# Mutating a nanobody against a penicillinase repressor

The target was the penicillinase repressor from Floricoccus: MQKINPKELEILDILWNKAVPMTSKDILEADSNLVMSTIQSTLKKLLKKELVVVDGITYSGTVLTRTYVPTLSQEEFVLNQYKGLDAKNLVSLLIANTDESNRKATISEIDKIVKEAKKSL

The starting nanobody, numbered sequentially along its chain: QVQLQESGGGLVQAGDSLRLSCAASGRTLSINFMGWFRQAPGKEREFVAGIFRVVGSTHYADFVKGRFTISRDNVKNTVYLQMNSLKPEDTAVYYCAAIRRGPYSEYEEDYDYWGQGTQVTVSS

Predicted starting complex, target first:
Amino acid sequence: MQKINPKELEILDILWNKAVPMTSKDILEADSNLVMSTIQSTLKKLLKKELVVVDGITYSGTVLTRTYVPTLSQEEFVLNQYKGLDAKNLVSLLIANTDESNRKATISEIDKIVKEAKKSL
Amino acid sequence: QVQLQESGGGLVQAGDSLRLSCAASGRTLSINFMGWFRQAPGKEREFVAGIFRVVGSTHYADFVKGRFTISRDNVKNTVYLQMNSLKPEDTAVYYCAAIRRGPYSEYEEDYDYWGQGTQVTVSS
């Protein structure tokens, strides 16, 4: 289990929720409780842990700056952090916690995934 | 630990379209970035396009000029290269390649996994 401090998890959560490459300024704008020096030092730690990588370089105003992306989805991160998750229990909980208006679509998507997986049996 | 298999190559005429596929199997969650290189006879391998697995951010070589589009099907662990408005100079062997936990790169030495290649031939 890789040790993740709370600031690292805050920044990962922003990256997962926004789901686009983000600069440090983009991260700052997404969370009023963060400051730039903390964001930059935390990104450095996430880079070292290979939980984030540089996507590219872009202009922020007149300054070249890096964009960042996570290397794992939130779901992949959770699966790496916890051994012994029961697939049946997890799927049941995900379906049960889906809003009623979205439940049919969620079940359809899960069914599609199961059908694709059966092709490799 | 990861196997990459290209398909979809062939002989087409200038102006035609062709869609390449690269299916990944094995420990595919270890892949951060998948892309395409090409190698024309007598030339070095050159980057064509690539896509990040998680966010889906895409990168293209300058010579593509919007003619090619890379996309991904996360359920099938497959990356596609849609090649439109093909020209004779696009003739090459096209290779699928992947980077484990590294950043985007246009340099072939940074890629950990390679497919066998698929021939694309564009006649005038």

Nothing here was measured: all structures and binding outcomes are computed predictions.

Step 1. Pro103Ile sent predicted affinity sharply down. Pro103, in the nanobody's CDR3 loop, had only grazed the target's Val53 and Val54, and with isoleucine the model could not place the binder with confidence. So little contact hardly explains the loss, but proline restricts the backbone and may have been holding the loop in shape.

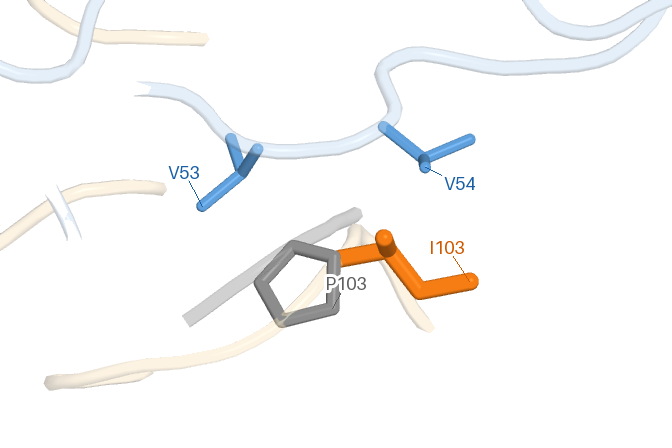
Pro103Ile near the target's Val53 and Val54, with the old side chain in gray, the new one in orange and target residues in blue. In every panel, a dashed line is a polar contact in that particular model; the text goes by what most predictions agree on, which may be fewer bonds.

Step 2. Against the target, the Pro103Leu form was predicted to perform far worse than the working design, still the starting sequence. Again no reliable pose emerged. Two larger hydrophobic residues had now failed beside the target's valines, suggesting that proline's compact ring mattered more than extra greasy surface.

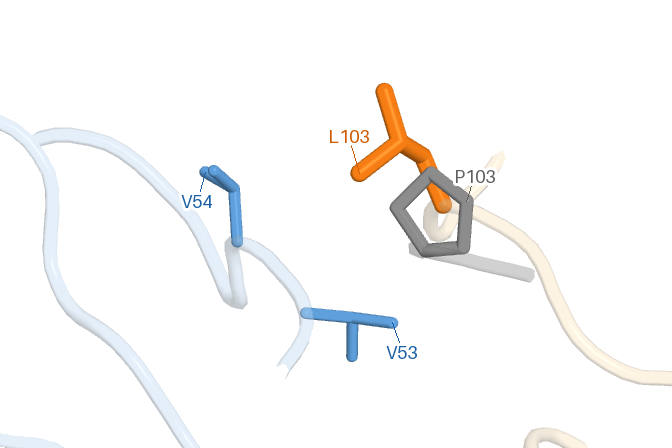
Pro103Leu beside the target's Val53 and Val54.

Step 3. For the Arg53Gly + Val54Thr + Tyr104Asp variant, predicted affinity declined steeply, and its placement was uncertain. In CDR2, Arg53 had formed a hydrogen bond to the target's Thr71 backbone and a salt bridge with Glu76, while the binder's Val54 lay against Thr71, Leu72 and Ser73. Tyr104 in CDR3 had just brushed the target's Val54 and Asp55. Losing arginine's side chain or putting an acid near Asp55 could each have hurt, but the effects could not be separated.

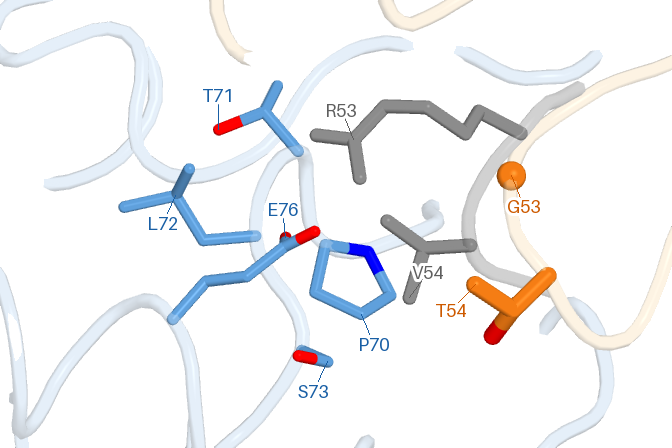
Val54Thr + Arg53Gly laid onto the earlier design's pose, with target residues Pro70 to Ser73 and Glu76.

Step 4. Phe52Tyr lowered predicted affinity. This CDR2 phenylalanine had rested against the target's Val53, Asp55 and Val69, on its β-strands. Tyrosine adds only a hydroxyl, yet it left no trustworthy pose. Perhaps the rigid ring had no room for an extra group at its tip.

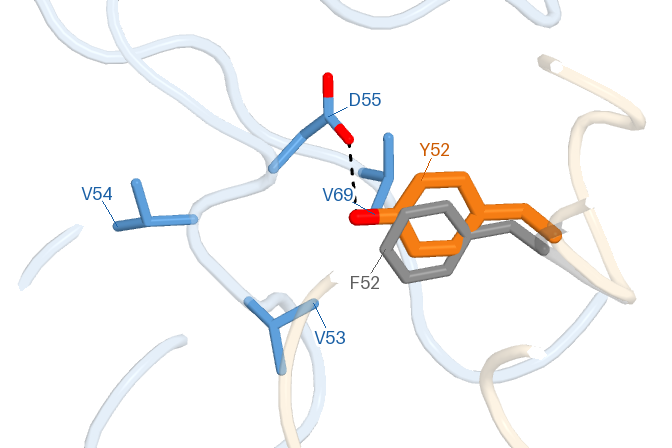
Phe52Tyr with target residues Val53, Val54, Asp55 and Val69.

Step 5. The Val54Asn form was expected to bind less well than the working design. The binder's valine had covered the target's Thr71 to Ser73 loop, whereas the asparagine variant could not be positioned reliably. An amide is costly to bury without hydrogen-bond partners, so this spot probably preferred a nonpolar side chain.

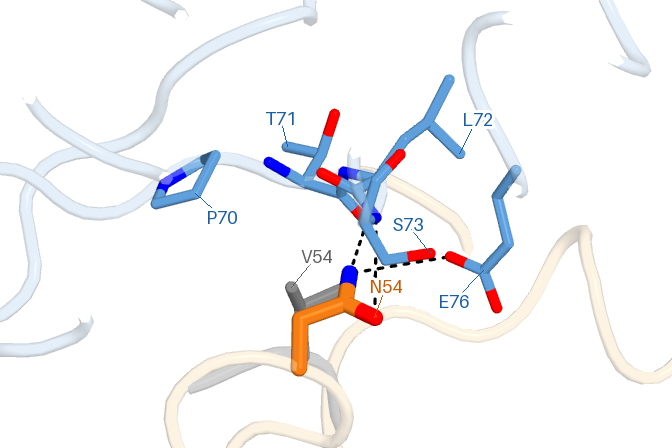
Val54Asn beside the target's Pro70 to Ser73 and Glu76.

Step 6. With Phe52Arg, predicted affinity improved, and this became the working design. Arginine kept contact with the target's Asp55 and Val69, and added both a salt bridge to Asp55 and a hydrogen bond to its backbone. That chemistry plausibly suited a site with an acid beside a valine: a flexible hydrocarbon stem for packing, and a positive tip. The binder's Ser57 and His59 lost their hydrogen bonds to Asp55, while its Asn32, Val54 and Val55 gained contacts with the target's Thr71, Pro70 and Ala19, respectively.

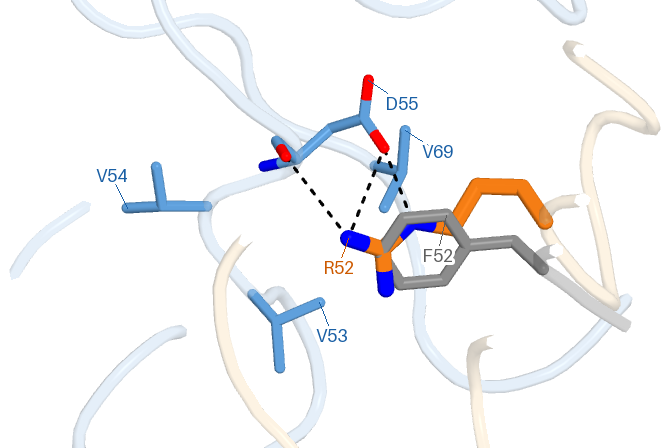
Phe52Arg with the target's Val53, Val54, Asp55 and Val69.

Step 7. Leu29Phe + Arg101Tyr raised predicted affinity, and both mutations were carried forward. In CDR3, Arg101 had touched the target's Glu50 and Val53 and formed a salt bridge with Glu50. Tyrosine gave up that bridge but spread across Glu50, Val52, Val53 and Thr71, and hydrogen-bonded to the backbones of Leu47 and Val52. In CDR1, Phe29 only skimmed the target's Glu76, where leucine had packed. The binder also lost Arg52's hydrogen bond to the Asp55 backbone and Val54's contact with Pro70. Tyrosine's broader footprint was a plausible source of the gain, though neither mutation was tested alone.

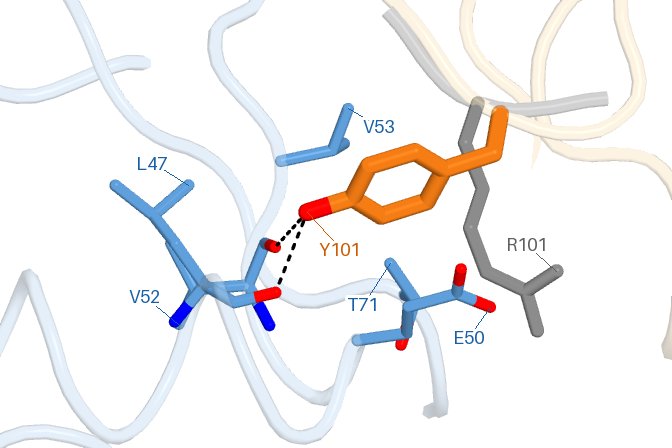
Arg101Tyr among target residues Leu47, Glu50, Val52, Val53 and Thr71.

Step 8. The Arg53Tyr + Ser57Ala + His59Tyr form was predicted to bind far more weakly than the working design, with no dependable pose. All three positions were in CDR2. Arg53 had linked the target's Thr71 backbone and Glu76, Ser57 had leaned on Pro21, and His59 had a hydrogen bond to Asp55 again in the working design's model. Tyrosine cannot replace arginine's charge, which was one possible cause among several.

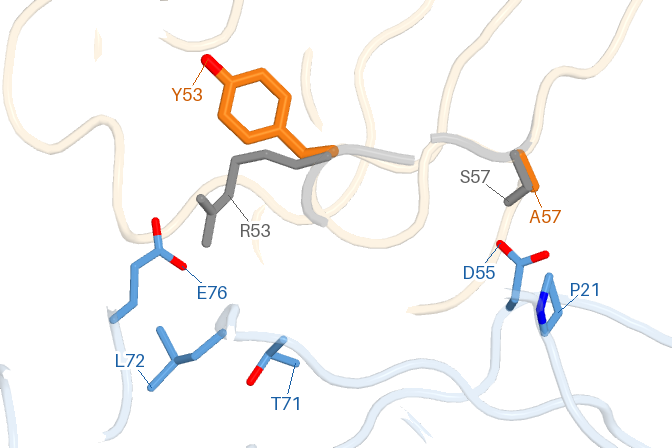
Arg53Tyr + Ser57Ala laid onto the earlier design's pose, with the target's Pro21, Asp55, Thr71, Leu72 and Glu76.

Step 9. For the Phe29Tyr + Tyr101Met + Tyr104Asn variant, predicted affinity held steady, so the working design stayed. Tyr29 made no lasting target contact. Met101 still packed against the target's Val53 and Thr71 but lacked tyrosine's other contacts. Tyr104 had by now formed a backbone-to-backbone hydrogen bond with the target's Asp55 and touched Gly56. Asparagine kept the bond, lost Gly56, and added hydrogen bonds to Asp55's side chain and backbone. Gains at 104 may have offset losses at 101.

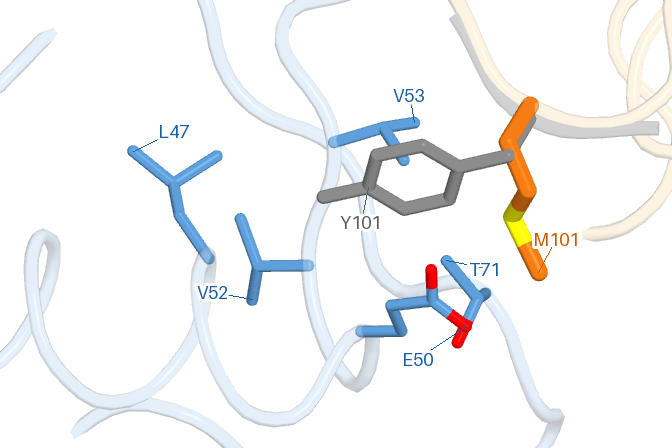
Tyr101Met with the target's Leu47, Glu50, Val52, Val53 and Thr71.

Step 10. Arg53Tyr + Arg100Lys + Tyr101Ser brought a large drop in predicted affinity. Neither Tyr53 nor Lys100 held a steady contact, which removed the salt bridges to the target's Glu76 and Glu50 and Arg53's hydrogen bond to Thr71. Little Ser101 scarcely reached the target's Val53. The binder's Val55 picked up Val20, but that was presumably small compensation for three weakened attachment points.

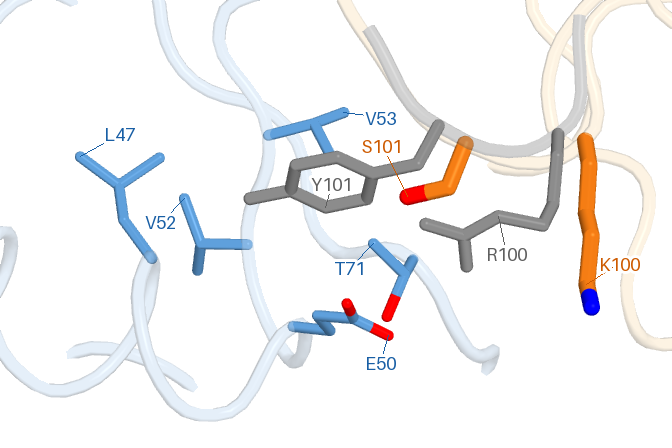
Tyr101Ser + Arg100Lys with target residues Leu47, Glu50, Val52, Val53 and Thr71.

Step 11. The Arg52Trp + Val55Leu + Tyr104Pro form was predicted to fare much worse than the working design, and its pose was unresolved. Tryptophan could not keep the salt bridge to the target's Asp55. Leucine added bulk where the binder's Val55 had nestled among Ala19, Pro21, Val69 and Pro70. Proline, lacking an amide hydrogen, may have disrupted position 104's backbone pairing with Asp55. Any of these might have contributed.

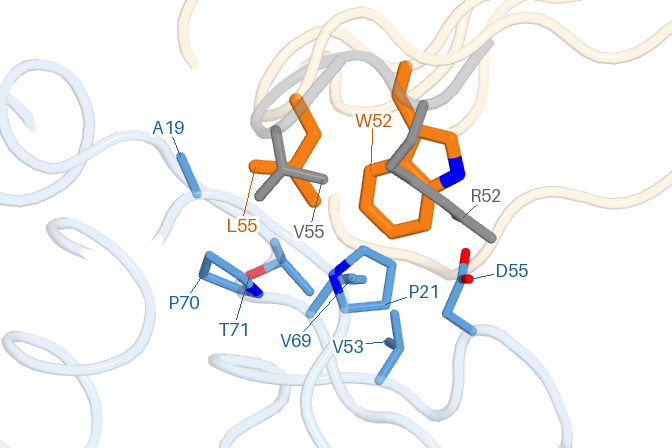
Val55Leu + Arg52Trp with the target's Ala19, Pro21, Val53, Asp55 and Val69 to Thr71.

Step 12. For Tyr101Asn, predicted affinity declined. Asparagine hydrogen-bonded to the target's Glu50 and touched Val53, but lost the packing against Glu50, Val52 and Thr71 and both hydrogen bonds to the target backbone. The binder's Val55 again gained Val20. This single mutation suggested that position 101 benefited from reach and packing surface, consistent with methionine being tolerated in step 9.

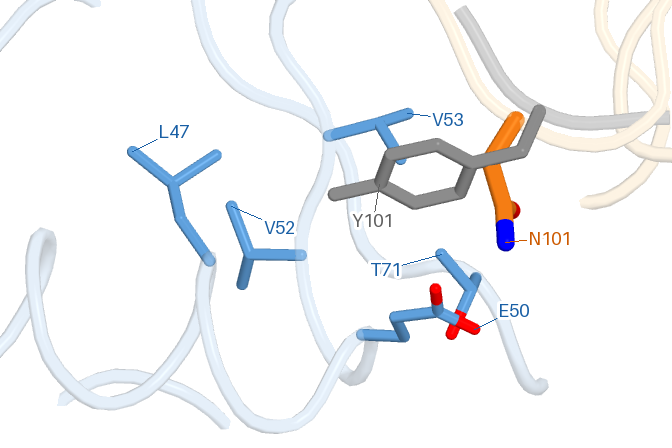
Tyr101Asn beside the target's Leu47, Glu50, Val52, Val53 and Thr71.

Step 13. Arg52Leu pushed predicted affinity far down and left the binder without a convincing pose. Leucine could in principle pack against the target's Val69, but it offered no charge for Asp55. Since uncharged phenylalanine had supported a pose at the start, leucine's shorter, branched shape probably counted against it too.

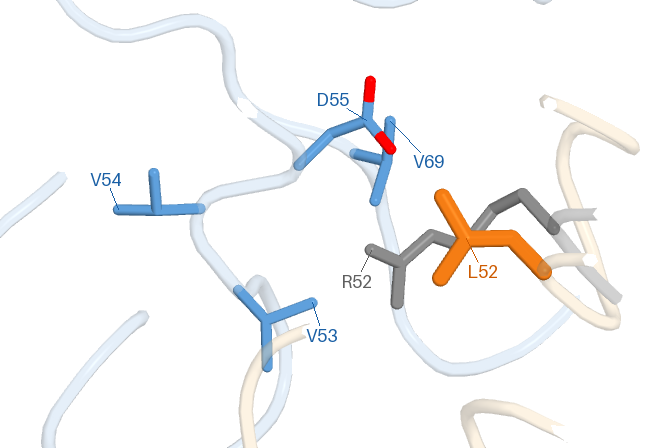
Arg52Leu near target residues Val53, Val54, Asp55 and Val69.

Step 14. The Ile31Thr + Asn32Gln + Tyr104Lys form was predicted to outperform the working design and replaced it. Position 31 in CDR1 made no steady contact before or after. Gln32, one carbon longer than asparagine, kept the packing against the target's Thr71 and added a hydrogen bond to its backbone. Lys104 retained the backbone pairing with the target's Asp55 and lay against that residue instead of Gly56. Its charge may have suited the acid, although no salt bridge appeared. The binder's Val54 and Val55 gained Pro70 and Val20, respectively, while Tyr101 lost its two hydrogen bonds. No single mutation could be credited.

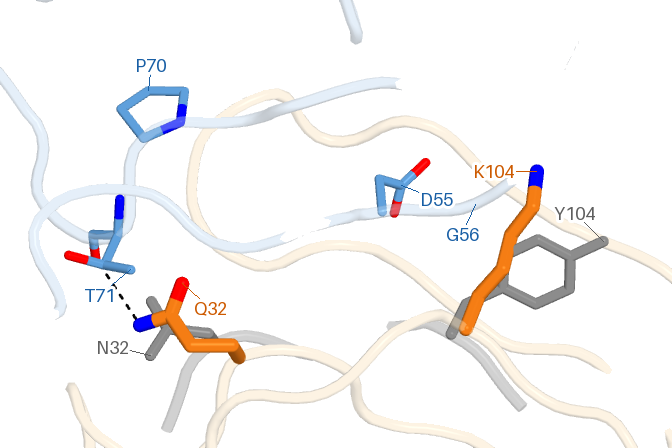
Tyr104Lys + Asn32Gln with the target's Asp55, Gly56, Pro70 and Thr71.

Step 15. For the Val55Thr variant, predicted affinity was about unchanged, and valine stayed. Threonine kept the target's Ala19, Val20 and Val69 but lost Pro21 and Pro70, while Tyr101 recovered its hydrogen bonds to the Leu47 and Val52 backbones. Threonine has nearly valine's shape, which may explain why this hydrophobic patch tolerated its hydroxyl.

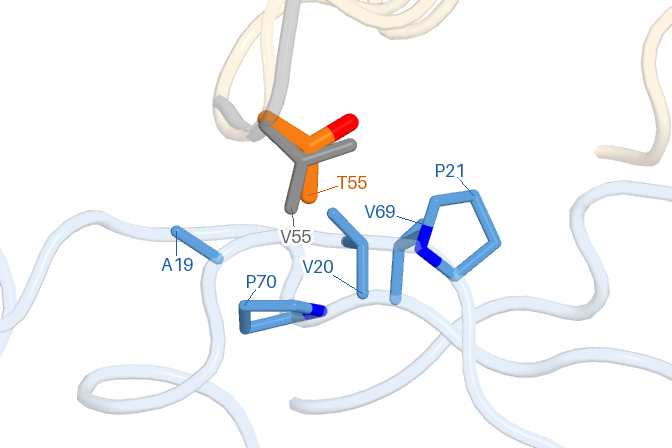
Val55Thr among the target's Ala19, Val20, Pro21, Val69 and Pro70.

Step 16. Phe29Leu + Gln32Lys + Tyr101His cut predicted affinity heavily, and the model found no secure placement. Phe29 had only brushed the target's Thr71 and Leu72, Gln32 had bonded to the Thr71 backbone, and Tyr101 had packed against Glu50 and Thr71. Leu29 had been compatible with earlier poses, so the added charge at 32 or the smaller ring at 101 seemed likelier causes, though neither was isolated.

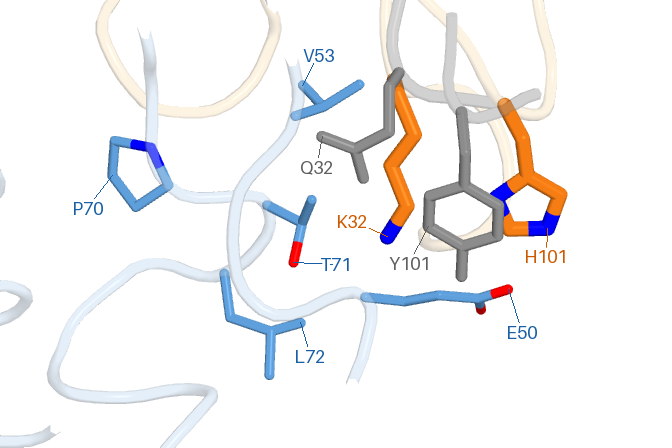
Tyr101His + Gln32Lys with target residues Glu50, Val53 and Pro70 to Leu72.

Step 17. The Arg52Tyr + Val54Pro + Ser57Asp form was expected to bind far less well than the working design, again without a reliable pose. It removed the charge paired with the target's Asp55, put a backbone-constraining proline where valine had covered Pro70 to Ser73, and replaced the serine next to Pro21 with an acid. Together these changes probably made CDR2 a poorer match in both shape and charge.

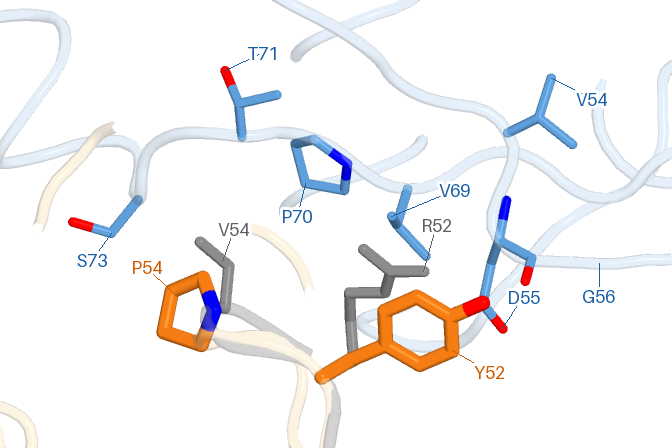
Val54Pro + Arg52Tyr laid onto the earlier design's pose, with the target's Val54 to Gly56, Val69 to Thr71 and Ser73.

Step 18. For the Gln32Thr + Lys104Tyr variant, predicted affinity declined. Thr32 still touched the target's Thr71 but lost the hydrogen bond to its backbone. Tyr104 kept the backbone pairing with Asp55 and packed against both Asp55 and Gly56. The binder's Val55 lost Val20, and Tyr101 regained its two hydrogen bonds, which evidently did not guarantee a better result. The decline suggested that Gln32, Lys104 or both had helped in step 14.

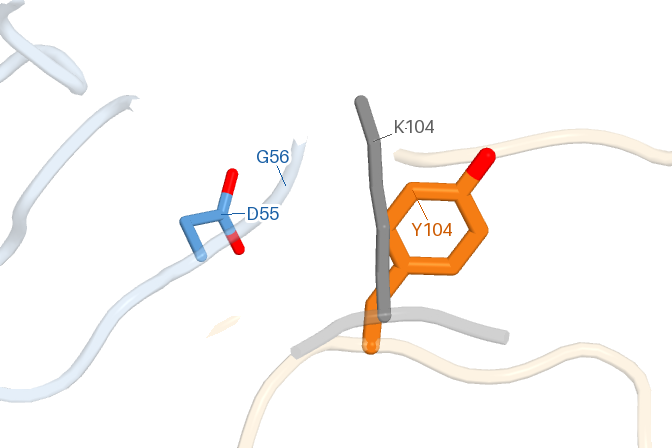
Lys104Tyr beside the target's Asp55 and Gly56.

The best design overall came from step 14. It had a confidently modelled interface and was predicted to bind far better than the start, carrying Leu29Phe + Ile31Thr + Asn32Gln + Phe52Arg + Arg101Tyr + Tyr104Lys.

Its sequence was: QVQLQESGGGLVQAGDSLRLSCAASGRTFSTQFMGWFRQAPGKEREFVAGIRRVVGSTHYADFVKGRFTISRDNVKNTVYLQMNSLKPEDTAVYYCAAIRYGPKSEYEEDYDYWGQGTQVTVSS

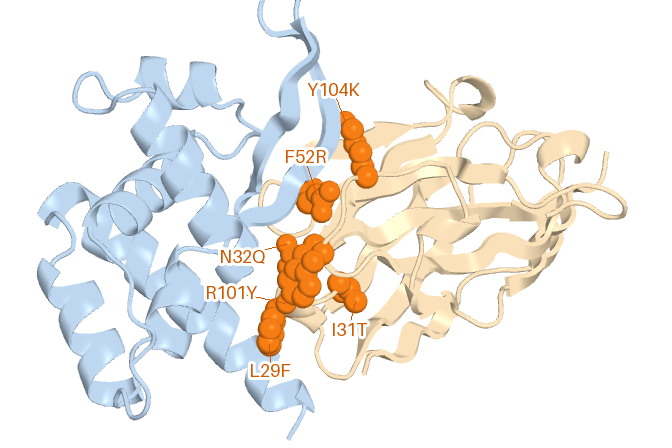
The final complex, with the target in pale blue, the binder in pale orange and side chains that differ from the start as orange spheres.

For this target, the predictions favored a binder that paired positive charges with exposed acids and packed closely between them. CDR2 carried much of the interface. Arg52, facing the target's Asp55, was the only mutation to improve predicted affinity on its own. Arg53 engaged the target's Glu76 and Thr71 backbone, and every variant lacking it fared badly, though always alongside other mutations. The binder's Val54 suited the Pro70 to Ser73 loop, while position 55 accepted valine or similarly shaped threonine against the patch around the target's Val20 and Val69.

In the other loops, the predictions favored a large side chain at 101, such as tyrosine, near the target's Glu50 and Thr71, and proline at 103. Gln32, bonding to the Thr71 backbone, and Lys104, pairing with the Asp55 backbone, were favored in combination. Positions 29 and 31 made little contact in the final design.

The clearest mutations to avoid, each predicted to hurt on its own, were leucine or tyrosine at binder position 52, asparagine at 54 or 101, and isoleucine or leucine at 103. New acids at 57 or 104 and new prolines at 54 or 104 also looked unpromising, but they appeared only in combined variants.